Client: The target is a bacterial zeta toxin domain-containing protein.

Target sequence: MEQKKIVMIAGPNGAGKTTFAREFLPNEAHCLTFINADLIAAGLSPFAPERAAVKAGRLMVQAMKEAVSHGESFAFETTLSGIAYARAIPEWQAQGYRVKLVFLELPNAEIAIARVAERVRQGGHDVPELTIRRRFAAGLNNFHFFYKTLVDSWLHFDSSGDEITLIDWSENER

Starting minibinder: MSEEELYREAFEALRRGDRERLREVMKEYFKLPGGREVFLFLLLDGVNPWAPDEEERKLVLKIAEEIKRE

Predicted starting complex, target first:
Amino acid sequence: MEQKKIVMIAGPNGAGKTTFAREFLPNEAHCLTFINADLIAAGLSPFAPERAAVKAGRLMVQAMKEAVSHGESFAFETTLSGIAYARAIPEWQAQGYRVKLVFLELPNAEIAIARVAERVRQGGHDVPELTIRRRFAAGLNNFHFFYKTLVDSWLHFDSSGDEITLIDWSENER
Amino acid sequence: MSEEELYREAFEALRRGDRERLREVMKEYFKLPGGREVFLFLLLDGVNPWAPDEEERKLVLKIAEEIKRE
């Protein structure tokens, strides 16, 4: 029986996190539970997702707590633009979880903005440009200077090209 | 007030500098099941549609700690 794990699929808006997760989680991480607050908000309020942001946040917290209470593995999507997981990661580790961070990097916010615009043209989820820029900068900084040392392992990918390519990885000693 | 209305009022009070109202609304939100945890998750995760800046986050966190010590 594999050790229970929590997989963080991270990166700026437009990095292809959901697409990457569809292949990675079942096939490489052996994890079928995936929690995404932006998709929850869009499902509840498809024409104005920001109106459901508070409820989506509550549902995400509840889903994560439910999984932890049952000792279940799960994954979630984040831009890493906040520090909400700084306290959670050590608490999850203390409960026997291995925490793995996957970061999909884009070269700059302009590429992220362009990819979100194309996604919207194809019927996908929209994100305001100012929000994309803010999350891009914060997430990259938080990955390099904050989260890399907290998690049990991390994978760093370049998602700028047609194929997602591995830049670097590490296993942190625990 | 609903959870969303409480959250919105908290940030409206913050933006107008009304710290007493902000504290009152935060106390009310924290009475909701898991309210403190959800409020701080929204504040710290960056999905918040009101997009508080760093100084606003620091003030709200300070008030949250003061409420906890009561």

Consultant: All structures and binding effects here are computed predictions, not experimental measurements.

Client: What does E4K/Y29R do to the starting binder?

Consultant: It is predicted to weaken binding greatly. Binder E4, in helix 1, originally grazes target E50, R51 and V54, while Y29, in helix 2, grazes target V54 and R58. New positive charges might repel those arginines, but the candidate cannot be placed reliably, so that is conjecture. The starting design remains the template, the sequence that receives new mutations.

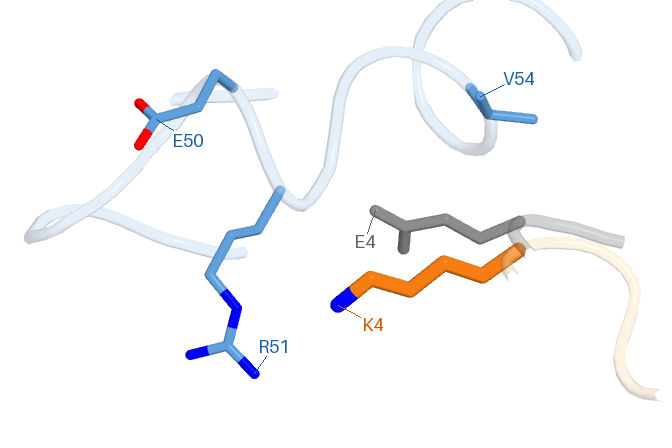
E4K overlaid on the earlier pose near target E50, R51 and V54, with the old side chain gray, the new one orange and target residues blue. These views use one predicted model apiece and draw its polar contacts as dashes; a bond that most other predictions lack is treated as absent in the text.

Client: What about E37R/P49V?

Consultant: Predicted binding is sharply reduced. In binder helix 3, R37 still rests against target V61 but loses glutamate's salt bridge to target K65, a plausible cost of reversing the charge. Loop position 49 goes from no stable contact to brushing target T131 and R135. Neither mutation can be blamed alone.

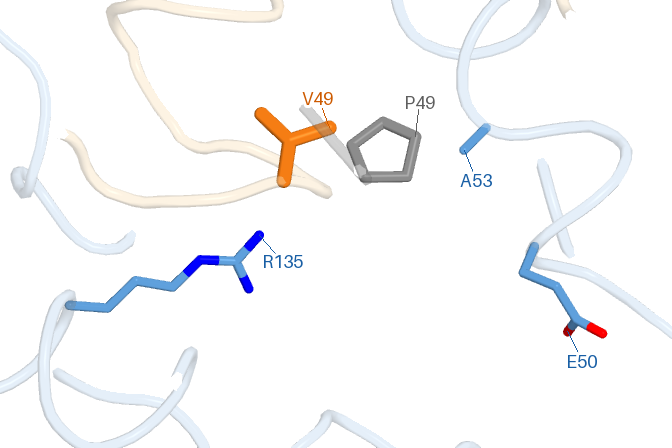
P49V with target E50, A53 and R135.

Client: How does G35Q/L44Y fare?

Consultant: The predicted effect is strongly negative. In the template's helix 3, G35 skims target R58, and L44 meets target I83 and A84 through packing and backbone hydrogen bonds. Either larger side chain might crowd the interface, but there is no dependable pose to check.

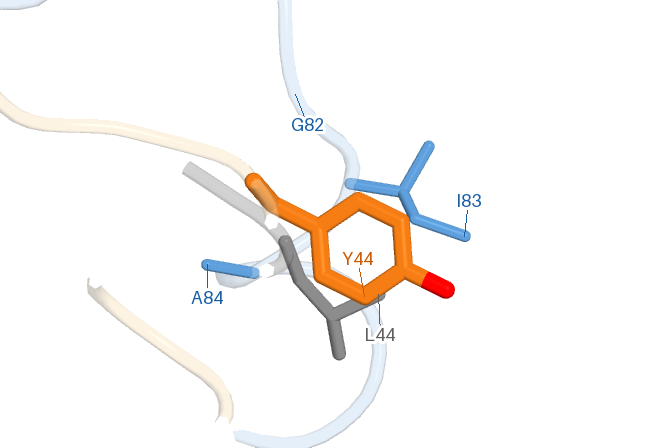
L44Y overlaid on the earlier pose, with target G82, I83 and A84.

Client: And L44F alone?

Consultant: It is predicted to strengthen binding, and this candidate becomes the template. The pose shifts: F44 trades target I83 and A84 for packing against G82 and backbone hydrogen bonds to S81 and R135. Binder D45 gains a hydrogen bond to target T78, and binder R36 and F41 reach target R87 and A37, respectively. Although some packing is lost, the benefit may come from this reseating.

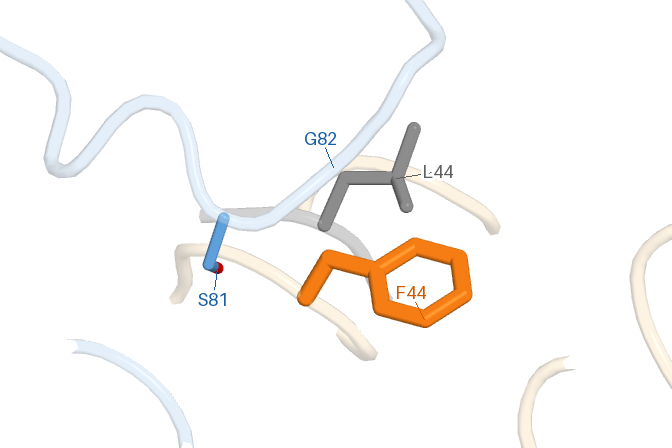
L44F with target S81 and G82, the old binder overlaid on the new pose.

Client: What happens with P52S?

Consultant: Predicted binding is reduced. Either residue at this loop position only brushes target R134, but binder P49 and A51 lose contacts with target T131. Proline's rigidity may hold those neighbors in place.

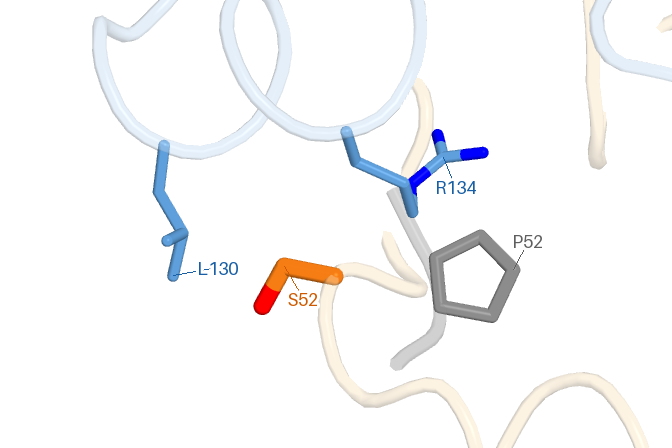
P52S with target L130 and R134.

Client: What about E37R/K68L?

Consultant: It is predicted to be very damaging. Binder position 37 exchanges its salt bridge with target K65 for one with E91, plus packing against V61. In helix 4, L68 removes a positive charge beside target R87 but gives up most of that contact. The binder loop also loses backbone hydrogen bonds to target T131 and R134, which may outweigh any electrostatic gain.

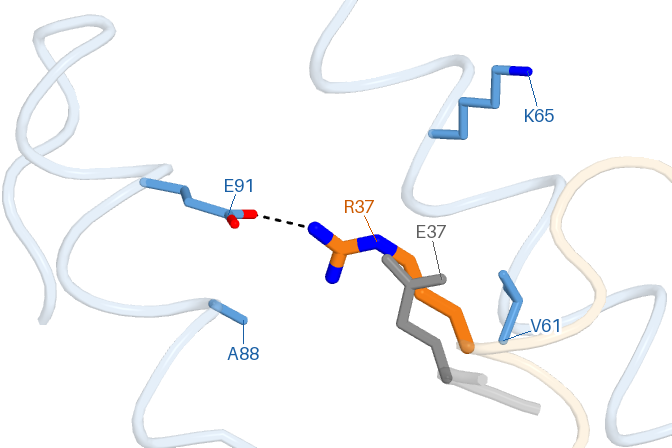
E37R with target V61, K65, A88 and E91.

Client: How does E56W compare with the template?

Consultant: Predicted binding is greatly reduced. E56, in helix 4, lightly touches target R134, whereas tryptophan finds no lasting partner. Losing a negative charge near that arginine may matter, though so faint a contact hardly explains the size of the drop.

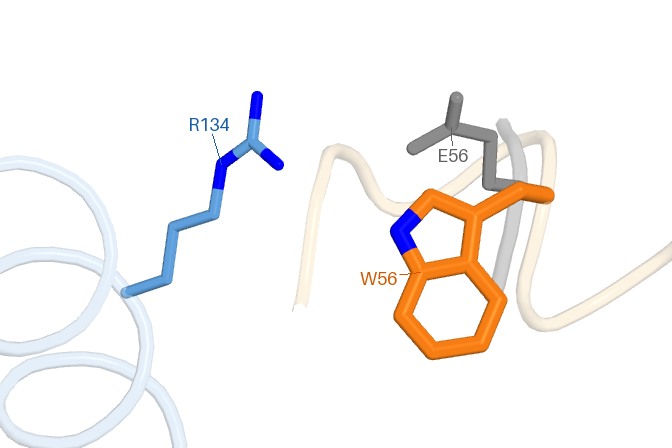
E56W with target R134.

Client: And V38R/W50F?

Consultant: This pair is predicted to weaken binding severely. Binder V38, in helix 3, normally nestles against target R58 and V61, while loop residue W50 skims target T131, R134 and R135. Arginine could bring unwelcome bulk and charge beside target R58, but no reliable pose emerges and the two effects cannot be separated.

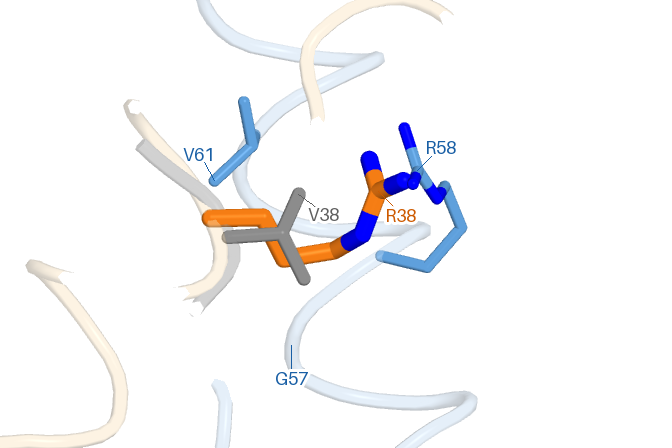
V38R overlaid on the earlier pose, with target G57, R58 and V61.

Client: What does F44P do?

Consultant: Its predicted effect is strongly negative. The backbone hydrogen bonds to target S81 and R135 disappear, leaving only glancing contact with G82 and A84. Proline lacks an amide hydrogen and restricts the backbone, so it probably distorts this end of helix 3.

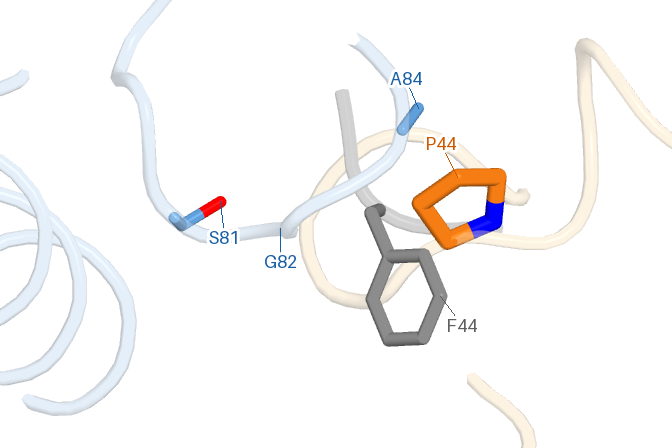
F44P with target S81, G82 and A84.

Client: And next door, L43E?

Consultant: That is predicted to be highly damaging. Leucine only grazes target R135, and glutamate makes no stable contact, despite its complementary charge. Binder F44 also loses its backbone hydrogen bond to that arginine, suggesting that L43 helps position the end of the helix.

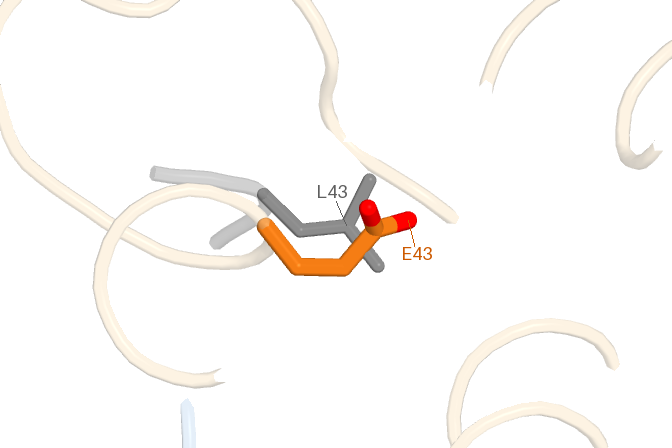
L43E, with no target residue close enough to be drawn.

Client: What comes of E3Q/F44T?

Consultant: Predicted binding is much reduced. In helix 1, neutral Q3 touches target R58 but loses glutamate's salt bridge to it and packing against target V54. T44 keeps the backbone hydrogen bond to target R135, but not the contacts with S81 and G82. Either set of losses could contribute.

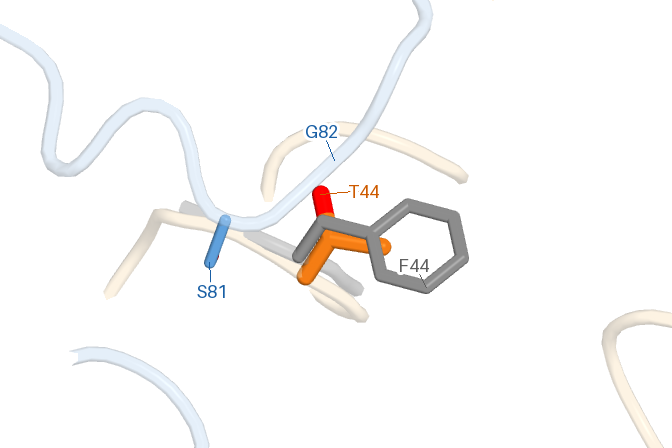
F44T with target S81 and G82.

Client: How about L32I/E56I?

Consultant: It is predicted to weaken binding substantially. Loop position 32 brushes target R58 either way, while I56 loses glutamate's light contact with target R134, and binder R36 stops packing against target R87. As with E56W, the lost charge may matter, but this pair does not isolate it.

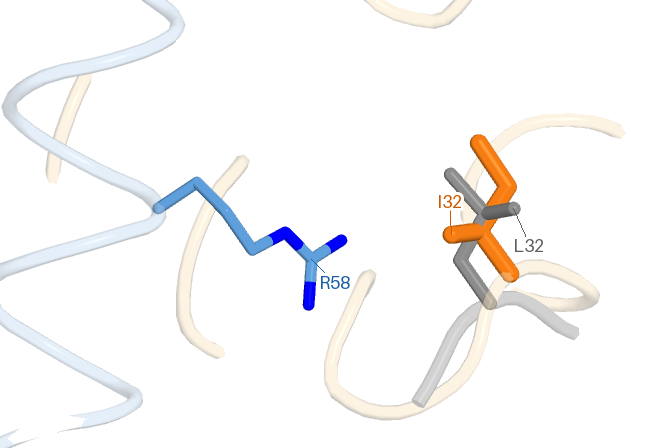
L32I with target R58.

Client: What is the result of F41G/D53N?

Consultant: The predicted effect is negative. In helix 3, F41 lies against target A37, G57 and M60, and glycine loses all of this. Loop position 53 stays in marginal contact with target R134. Lost hydrophobic packing is the likelier cause, though D53N may contribute.

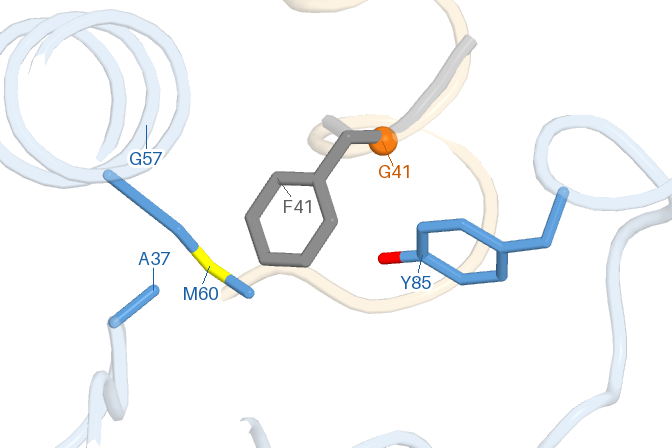
F41G with target A37, G57, M60 and Y85.

Client: And R36Y/K68E?

Consultant: Predicted binding is improved, so both mutations join L44F in the template. Previously, R36 in helix 3 and K68 in helix 4 both held positive charges against target R87. Now Y36 supplies uncharged packing and E68 forms a salt bridge. Replacing repulsion with attraction plausibly explains the gain, with credit going to the pair.

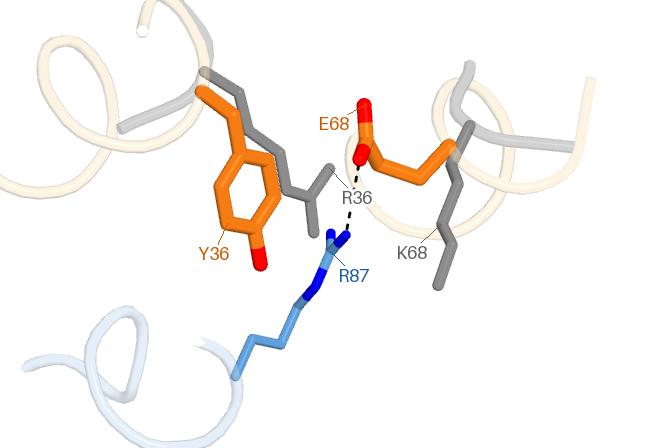
R36Y/K68E with target R87.

Client: What does V38M do?

Consultant: It is predicted to weaken binding. Methionine keeps contact with target R58 but trades V61 for G57. Binder Y7, E37 and D45 lose packing against target V54, V61 and T79, respectively, so despite gains elsewhere, the longer side chain may disturb the fit.

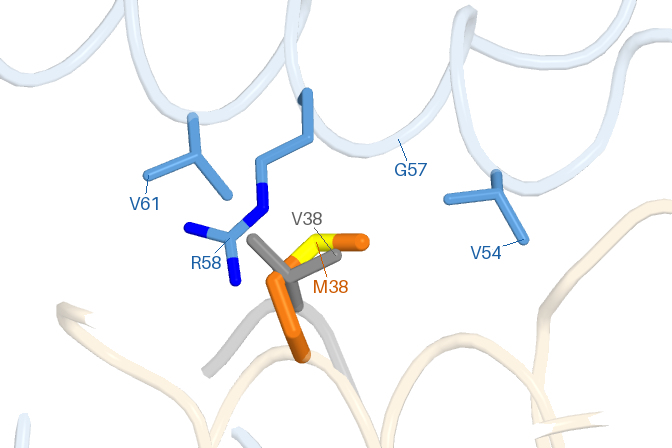
V38M with target V54, G57, R58 and V61.

Client: How about L42V?

Consultant: It is predicted to be advantageous and is carried into the template. In helix 3, leucine contacts target V54, whereas valine contacts both A53 and V54. Binder V38 also reaches target G57, and binder D45 gains a backbone hydrogen bond to target R135. The smaller hydrophobic side chain may let the helix settle closer.

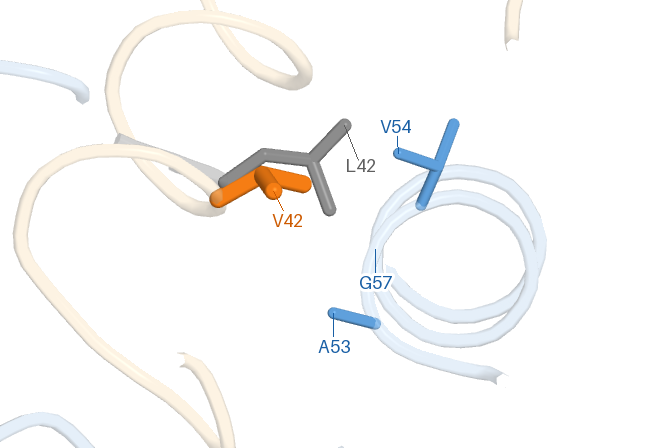
L42V with target A53, V54 and G57.

Client: What happens with P49K/R57N?

Consultant: Predicted binding is reduced. K49 keeps proline's contacts with target E50, P128 and T131 and adds a salt bridge to E50. However, N57, in helix 4, loses arginine's hydrogen bond to the backbone of target S81, and binder D45 and N48 lose backbone hydrogen bonds to target R135. Those losses seem to outweigh the new bridge.

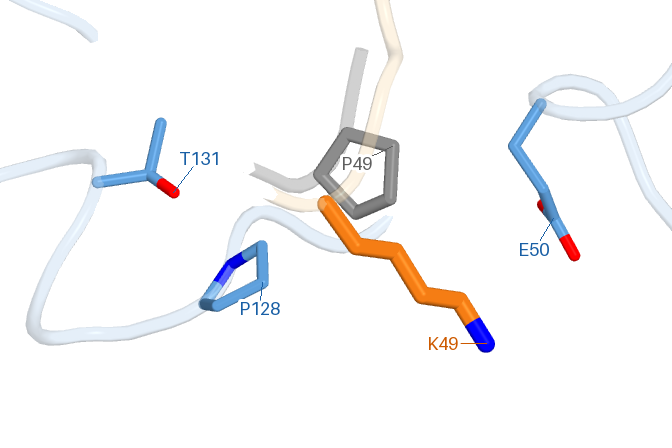
P49K with target E50, P128 and T131.

Client: And A51Y?

Consultant: Predicted binding is essentially unchanged, so the template keeps A51. Tyrosine preserves this loop position's contacts with target T131 and R134, adds packing against S81 and R135, and hydrogen-bonds to the S81 backbone. Binder R57 loses its own bond to that backbone, so gain and loss may cancel.

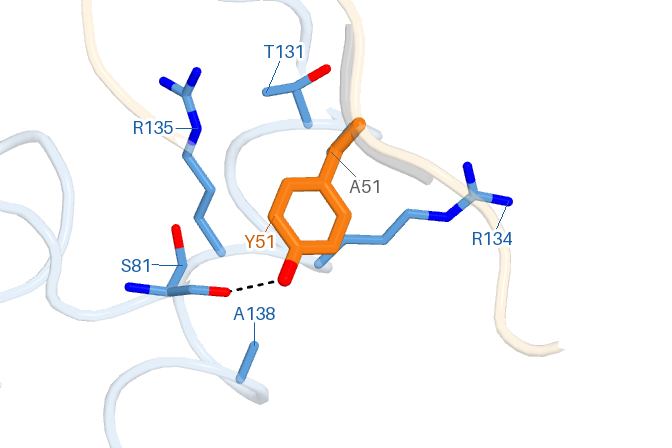
A51Y with target S81, T131, R134, R135 and A138.

Client: Which candidate is best overall?

Consultant: The one carrying R36Y/L42V/L44F/K68E, whose predicted binding is greatly improved over the start, with a confidently modelled interface.

Final sequence: MSEEELYREAFEALRRGDRERLREVMKEYFKLPGGYEVFLFVLFDGVNPWAPDEEERKLVLKIAEEIERE

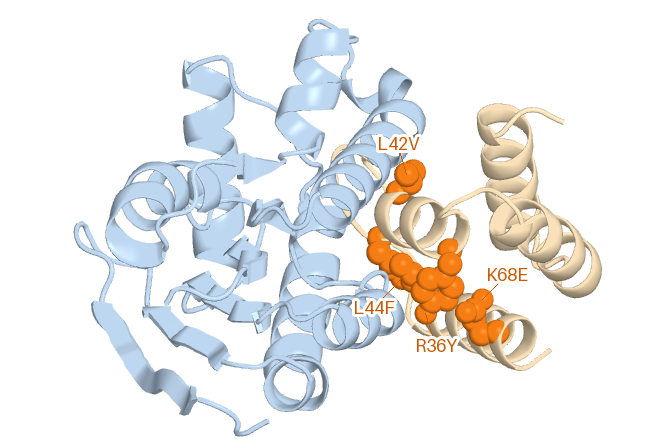
The final complex, with the target pale blue, the binder pale orange and side chains that differ from the start as orange spheres.

Client: What does this target want from a binder?

Consultant: The predictions favor a hydrophobic face on helix 3, with compact valines at 38 and 42 and phenylalanine at 41, covering the target helix from A53 to V61. They prefer phenylalanine at 44, beside target S81 and G82.

The following binder loop carries much of the modelled hydrogen bonding. D45 engages target T78 and T79, while backbone bonds from binder positions 44 to 46, 48, 49 and 51 reach target T131, R134 and R135. Binder V47 adds broad packing, and binder R57 holds the backbone of target S81.

Around the edges, the predictions favor acidic or neutral partners for the target's arginines: binder E3 by target R58, binder Y36 and E68 by target R87, and possibly binder E56 near target R134.

They disfavor proline at binder position 44, glutamate at 43, methionine at 38, serine at 52 and tryptophan at 56. Arginine at 37 or 38, glycine at 41, and tyrosine or threonine at 44 also look risky, though that evidence comes only from paired mutations. Added contacts bring no predicted benefit in the candidates where they accompany a loss of the loop's backbone hydrogen bonds.